# Mutating a minibinder against a sensor histidine kinase

Our target comes from a Planctobacterium marinum sensor histidine kinase: MKQRKDKIDFSSVLAAAVHDMKNSLSLMIQSIEELESTLREHGVGIKEAASIHYQAARLNTGLIQLLSLYRTQLDNLPLNIDEHYLDDFIDDVVAYNQNHINTRGIDLTIEQEEDLHWYFDQDLVNVLISDVIVNAIRYGKHKLIISAREVNNMLELIIEDDGPGYPDKMLDITKAEISQLDISTGRTGLGLFFARLIAEAHVSDDKKGAIELANGGRLGGGVFALRLP

Our starting binder has 86 residues: SERREEVKKEMRKMMSFLRFLLENNDDDDGSSNNFARFILILLDRLLKRDDDDNDDKIEPFLSLVLVFFVANYGFDKLVEFLALVS

Predicted starting complex, target first:
């Protein structure tokens, strides 16, 4: 029997992890099929529904545990911090999202300090801000405000929409431990978790970046704030 | 090391596949694209770091990449990728 050596095949590592998750998903799919069959015959599906819930909860817990392990590894997130002008950065973010903004008829307002520049990782921050904008457009009505300013020696970048705001469980995500994150409710929670990781990876003079979520603001909807040292 | 170069080779394959997915995305929404952009940025930066202190972090990072990939594209896409690169 040929034994696998110390040689690491990236595909094999991915395949092993996929197989573990696939087992949980297969059990959940099987439970769904049994539930459908039982409901057709007898109108009873309590055990199958509980099995589906259990398998989904196992998957969610496993994903949260993996992300929890990675928080300690992401202290060394490979940032490329350089000087950037906020007007250029916001123009790039808006350009990336322009089709969505135009298609939805979004009334976009940009409020930024003239000649504001900051040291940050524009590539990662562009990704996190774009994710916030996509969700603001998806759940908003027709108004969006993007603001950038310096407050208390921190860059403050704020996105406000006129939608229904963040659900209460999402407001807690900025204070919750990763193990409390319920990613089974949608991709928005996971995106905010990444936004928090990217923000916290920016460290200067013992200050860390942060994100904050709130509701209300000038448009009565969601308010997302990024603060970078 | 030889293990390090093999892992880098697999990372490049994953990057190529993610770029293909981004170019062929039907533009359903921007969230899938943003997760792919995040992974691509991190993979590219890990490939450019030639620091022995980072070798013990590559495999945990690849596990995180797997979690993000499945969450973003689903199981079936990961299986397709593994079949293509094997």
């Amino acid at each position: 029997m040929k034994q696998r050596k110390d040689k690491i095949d990236f595909s094999s590592v991915l395949a092993a992890a996929v197989h573990d998750m696939k087992n949980s998903l297969s059990l959940m799919i099987q439970s769904i099929e049994e539930l459908e069959s039982t409901l057709r015959e007898h109108g009873v599906g309590i055990k199958e529904a509980a099995s589906i819930h259990y398998q989904a909860a196992r998957l969610n817990t496993g994903l949260i545990q993996l992300l929890s392990l990675y928080r300690t590894q992401l202290d060394n997130l490979p940032l490329n911090i350089d000087e950037h002008y906020l007007d250029d950065f916001i123009d790039d973010v808006v350009a990336y999202n322009q089709n969505h903004i135009n298609t939805r008829g979004i009334d976009l307002t940009i409020e930024q300090e003239e000649d504001l520049h900051w040291y940050f990782d524009q590539d990662l921050v562009n990704v996190l801000i774009s994710d916030v904008i996509v969700n603001a457009i998806r759940y908003g009505k027709h108004k969006l405000i993007i603001s950038a300013r310096e407050v208390n020696n921190m860059l403050e970048l704020i996105i406000e929409d006129d939608g229904p705001g963040y659900p209460d469980k999402m407001l807690d995500i900025t204070k919750a431990e990763i193990s409390q994150l319920d990613i089974s409710t949608g991709r928005t929670g996971l995106g905010l978790f990444f936004a928090r990781l990217i923000a916290e990876a920016h460290v200067s003079d013992d200050k860390k970046g942060a994100i904050e979520l709130a509701n209300g603001g000038r448009l009565g909807g969601g308010v997302f704030a990024l603060r970078l040292p | 090391s030889e293990r390090r170069e093999e892992v880098k080779k697999e990372m490049r394959k994953m990057m190529s596949f993610l770029r293909f997915l981004l170019e062929n995305n039907d533009d359903d929404d921007g969230s899938s694209n943003n997760f792919a952009r995040f992974i691509l940025i991190l993979l590219d930066r890990l490939l450019k770091r030639d620091d022995d202190d980072n070798d013990d972090k590559i495999e945990p990072f690849l596990s995180l990449v797997l979690v993000f990939f499945v969450a973003n594209y689903g199981f079936d896409k990961l299986v397709e990728f593994l079949a293509l690169v094997s």

The site is mostly helical, with hydrophobic residues such as the target's L63, L67 and F194 alongside charged ones such as D123 and R187. The binder meets it mainly through helices 2 and 3.

Every structure and binding change here is a computational prediction rather than an observation. Each step mutates the incumbent, our best design so far.

## N34->I, F35->I and A71->E

We begin with N34 resting on target S130 and D131, F35 on target R187, L190, G191 and F194, and A71 grazing target R187 and L190. Replacing all three is predicted to diminish binding. No reliable pose emerges; losing an aromatic ring or a polar partner for the aspartate may contribute.

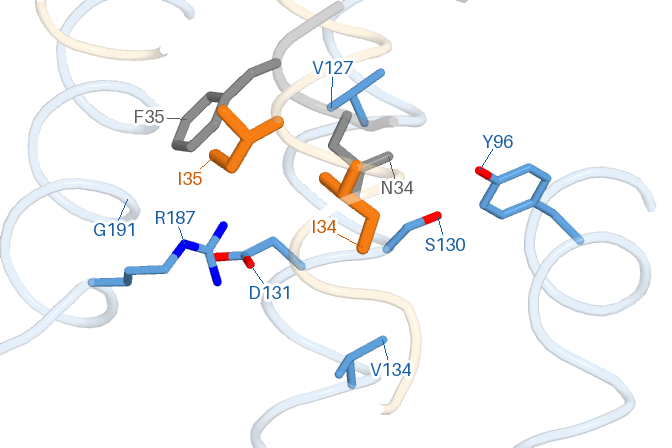
N34->I and F35->I, old side chains gray and new orange, with target S130, D131 and R187 in blue. In every panel, a dashed line is a polar contact in that particular model; the discussion ignores those that don't recur across predictions.

## L78->F

In helix 3, L78 only brushes target V18. Phenylalanine leaves predicted binding about the same, so the incumbent stays. The pose shifts, and the ring finds no lasting partner.

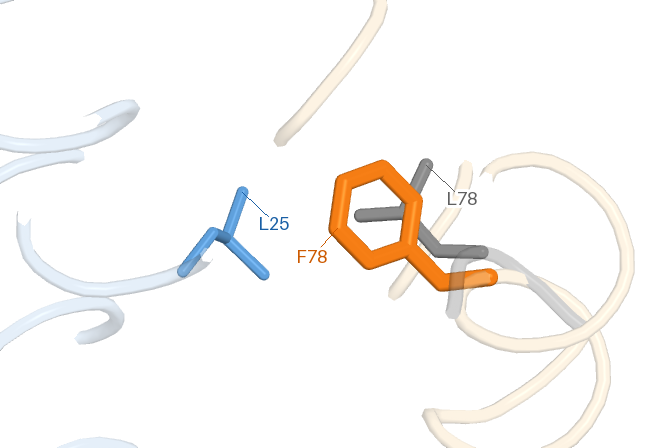
L78->F with target L25, the old binder overlaid on the new pose.

## M14->I, G30->N and L66->I

M14 in helix 1 has no stable target contact, loop residue G30 grazes target H100 and V134, and L66 lies against target L14. The calculation is indifferent to these mutations, and we drop them. The pose is too uncertain to interpret.

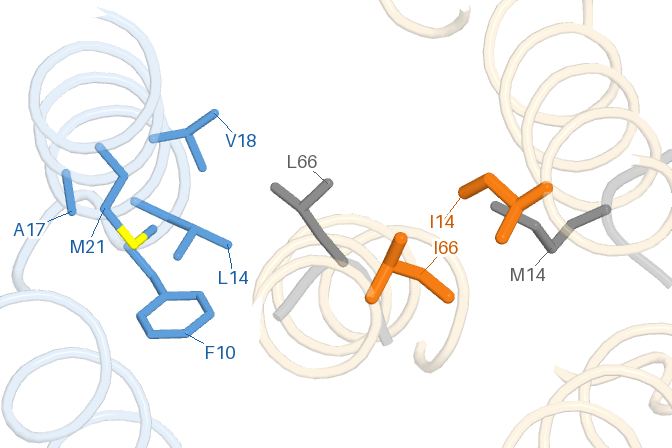
L66->I and M14->I with target F10, L14 and V18.

## S32->L

S32 in helix 2 hydrogen-bonds to target R187. Leucine is predicted to boost binding, and we keep it. It merely skims R187, but the binder shifts: K57 gains a backbone hydrogen bond to target Y70, and L64 meets target M21 and L63. The benefit may come from that resettling.

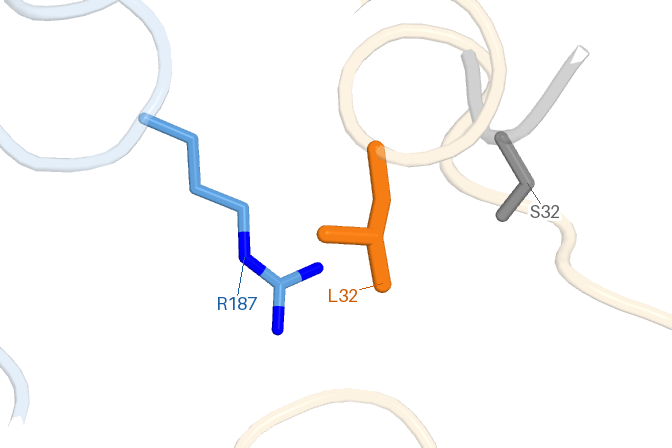
S32->L with target R187.

## V65->L

V65 in helix 3 makes no lasting contact with the target. Leucine is strongly disfavored by the calculation. With no dependable pose, contacts cannot tell us why.

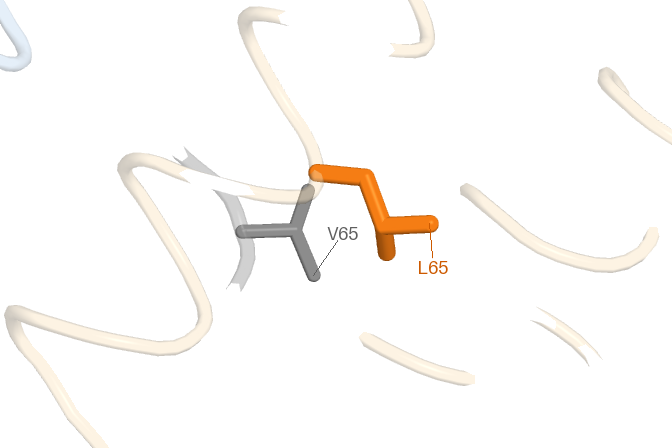
V65->L, with no target residue near enough to draw.

## L21->F, L46->K and L66->F

These positions, one per helix, currently lack steady target partners. Together the mutations are favored by the calculation and enter the incumbent. The new side chains also lack partners, but binder E10 forms a salt bridge with target K22, while L32 and L42 settle against target R187 and L124. The effect looks indirect, and we cannot credit any single mutation.

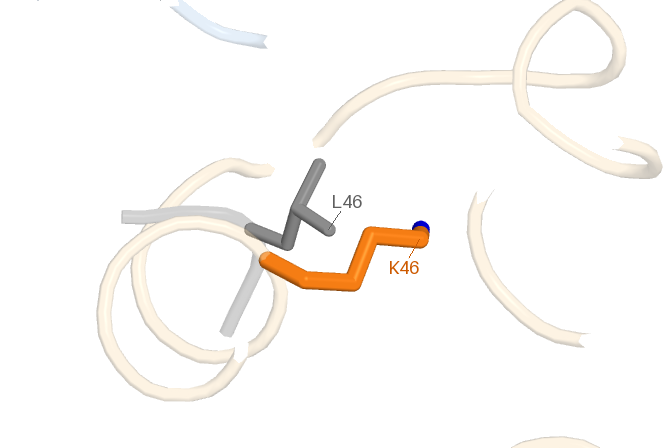
L46->K, the old binder overlaid on the new pose, with no target residue nearby.

## F38->P, R45->T and L78->V

F38 nestles against target L124, F194 and I198. R45 forms salt bridges with target D121 and D123, and L78 now touches target I29. Predicted binding diminishes sharply, and no reliable pose remains. Proline probably disrupts helix 2, and threonine cannot replace arginine's charge, though neither is tested alone.

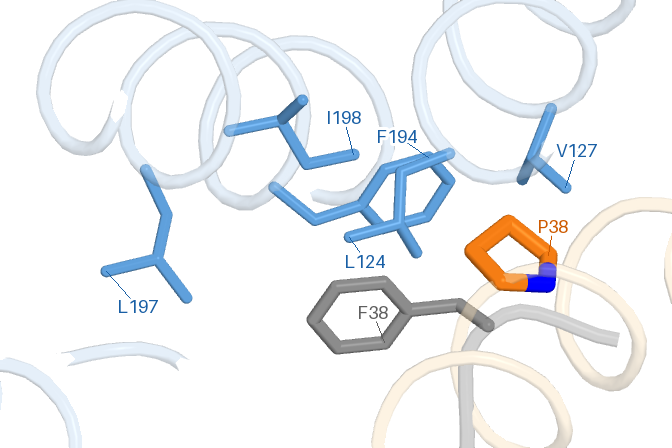
F38->P overlaid on the earlier pose, with target L124, F194 and I198.

## L78->F

We return to phenylalanine at 78, this time with the leucine resting on target I29. The calculation strongly disfavors it. The ring holds no contact, the pose moves, and the bridge from E10 to target K22 disappears. The extra bulk seems to fit poorly in this particular background.

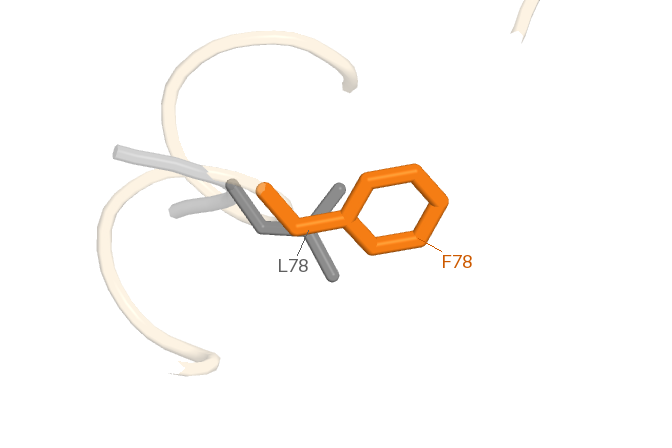
L78->F, the old binder overlaid on the new pose, with no target residue nearby.

## K57->F

K57 in helix 3 lies along target Y70 and Q73, hydrogen-bonding to both. Phenylalanine is predicted to diminish binding. It keeps the backbone bond to Y70 and reaches target F10, but loses the bond to Q73, and binder E10 loses its salt bridge. Added hydrophobic contact apparently does not repay those losses.

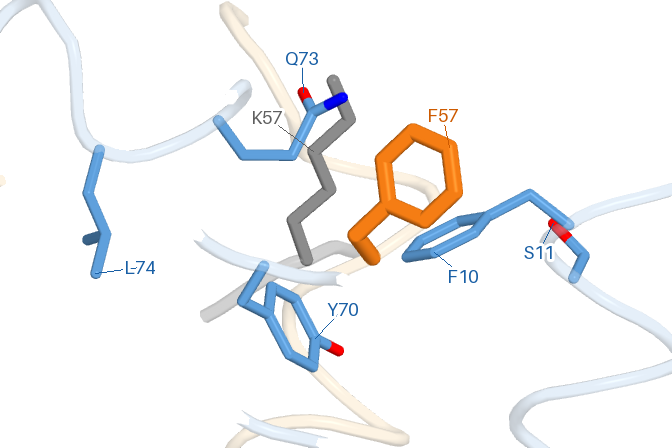
K57->F with target F10, Y70 and Q73.

## L32->F, K57->E and L64->F

L32 leans on target R187, K57 on target Y70 and Q73, and L64 on target V18, L63, L66 and L67. This combination is disfavored by the calculation. F32 loses its partner, E57 makes only glancing contact, and F64 retains just target L63 and L67. Any of these losses could matter.

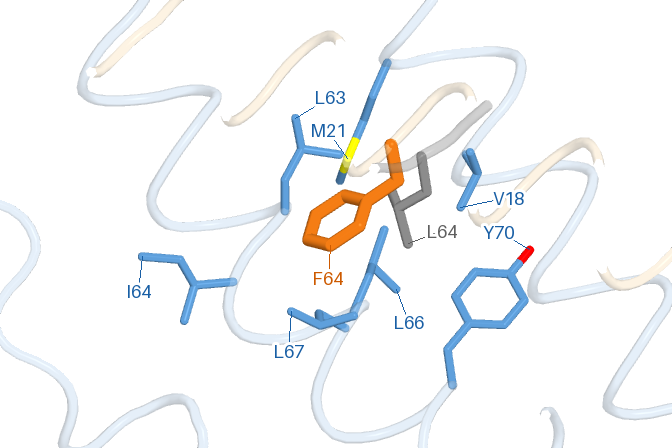
L64->F with target V18, L63, L66 and L67.

## L64->A, A71->S and Y73->F

Along helix 3, L64 fills that same hydrophobic patch, A71 touches target L59, and Y73 skims target R187 and L190. The mutations are predicted to diminish binding. In a shifted pose, A64 reaches only target M21 and L66, S71 makes faint contact, and F73 has no steady partner. Reduced hydrophobic packing is a plausible cause.

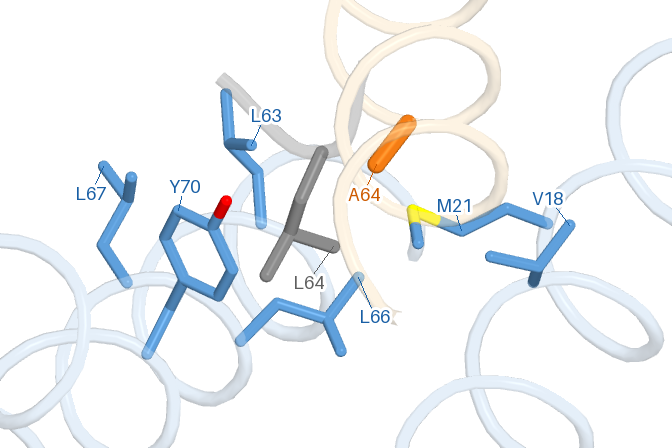
L64->A with target M21, L63, L66 and L67.

## V65->L

In the present incumbent, V65 grazes target L67. Leucine leaves predicted binding essentially unchanged and is not kept. It sits more fully against L67, while binder K57 loses packing with target Y70, perhaps an even trade. Notice how the same mutation fared much worse in an earlier background.

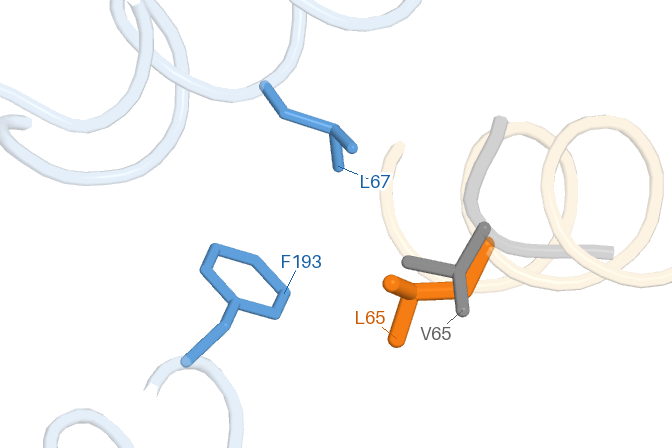
V65->L with target L67 and F193.

## L22->K, E59->F and V65->L

L22 in helix 1 and E59 in helix 3 lack stable target contacts, and V65 still grazes target L67. The trio is predicted to boost binding and is carried forward. L65 presses on target L67, F59 brushes target K22, and the binder's own K22 finds no partner. Binder D29 also gains a backbone hydrogen bond to target H100. Since V65->L alone changed little, the gain probably requires at least one companion.

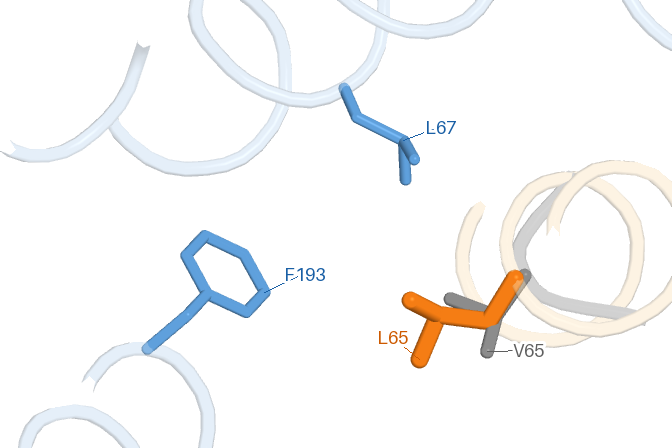
V65->L beside target L67 and F193.

## F35->L, K57->E and N72->F

F35 covers target L190 and F194, K57 holds target Y70 and Q73, and N72 hydrogen-bonds to target N60. The calculation heavily disfavors this set. L35 keeps only F194, E57 scarcely reaches Q73, and F72 trades its hydrogen bond for contact with target L59 and I183. Helix 3 also loses packing against target L63 and L67, so the damage may be distributed.

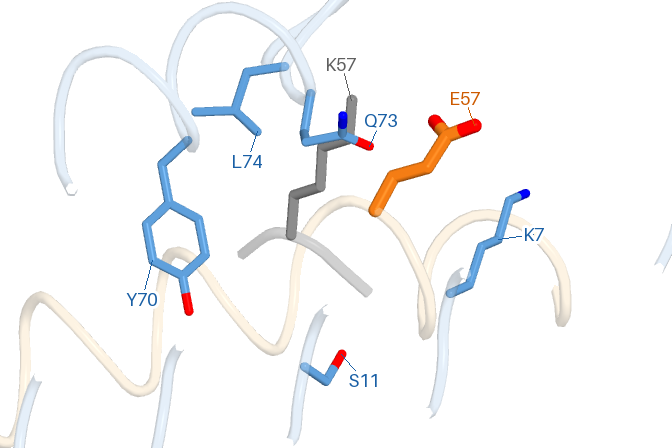
K57->E with target Y70, Q73 and L74.

## L64->A, V67->L and L78->F

L64 occupies its hydrophobic patch, V67 touches target L63, and L78 touches target I29. Predicted binding holds roughly level, so the incumbent stays. A64 keeps only target L66 and L67, but the new leucine adds target M21 and K22, and F78 adds target L25. The larger side chains may compensate for the smaller one.

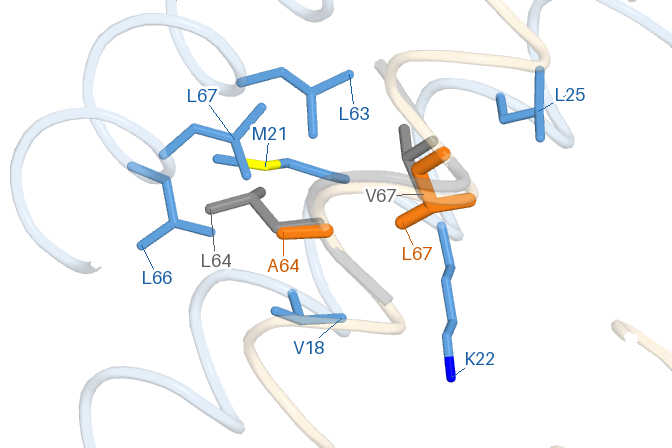
L64->A and V67->L with target M21, K22, L63 and L66.

## E10->L, V67->A and A71->S

E10 pairs with target K22, while V67 rests on target L63 and A71 grazes it. These mutations are predicted to diminish binding greatly. There is no trustworthy pose, but removing a salt bridge while trimming hydrophobic surface could explain the result.

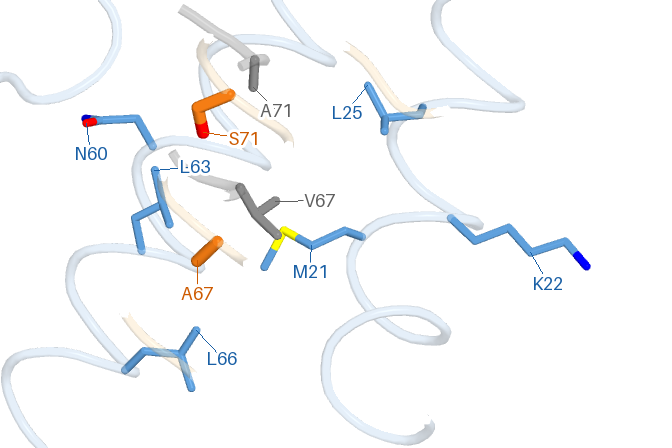
V67->A and A71->S with target M21, N60 and L63.

## F59->E

F59 only brushes target K22, and this step restores the original glutamate. The reversal is strongly disfavored by the calculation, leaving no reliable pose. Phenylalanine therefore matters in this background, although its slight contact does not explain why.

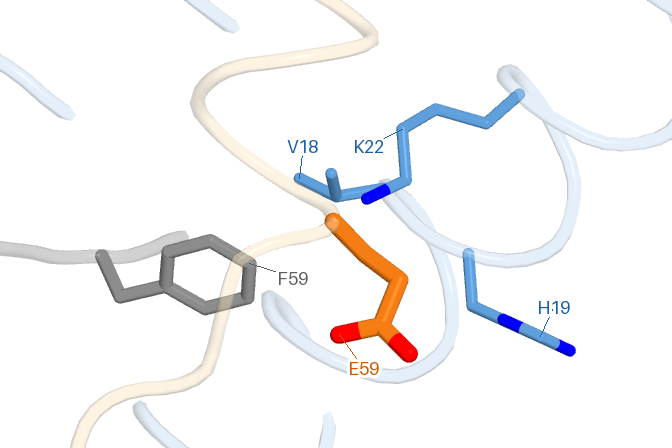
F59->E overlaid on the earlier pose, with target V18, H19 and K22.

## What this target wants

Our best design is the incumbent from the L22->K, E59->F and V65->L step, which also carries S32->L, L21->F, L46->K and L66->F. Its interface is confidently modelled, and it is predicted to bind far better than the start.

Its sequence is: SERREEVKKEMRKMMSFLRFFKENNDDDDGSLNNFARFILILLDRKLKRDDDDNDDKIFPFLSLLFVFFVANYGFDKLVEFLALVS

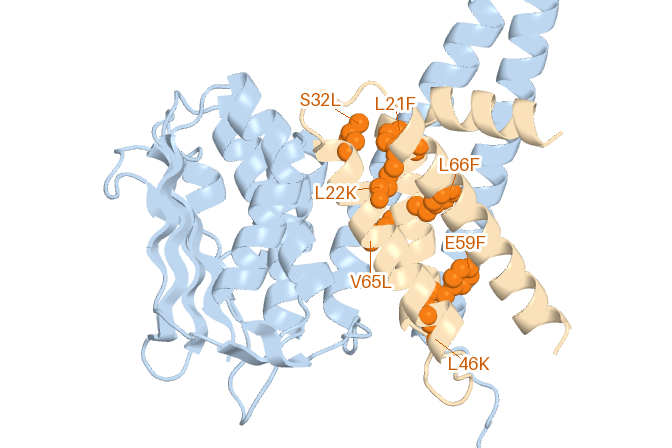
The final complex, target pale blue and binder pale orange, with side chains that differ from the start as orange spheres.

On helix 2, the predictions favor aromatic F35 and F38 against the target's hydrophobic surface around F194, and positively charged R45 beside target D121 and D123, though these were changed only in groups. Leucine is preferred to serine at 32.

On helix 3, they favor lysine at 57 for target Y70 and Q73, phenylalanine over glutamate at 59, and hydrophobic side chains at 61, 64, 65, 67 and 68 around target L63 and L67. Binder F75 and L78 extend that face to target I29, and acidic E10 in helix 1 pairs with target K22.

The predictions argue against proline within helix 2, trading polar contacts for bulk, and shrinking the hydrophobic face without compensation. They also favor judging each mutation in its own background, because even positions that hardly meet the target can change the outcome.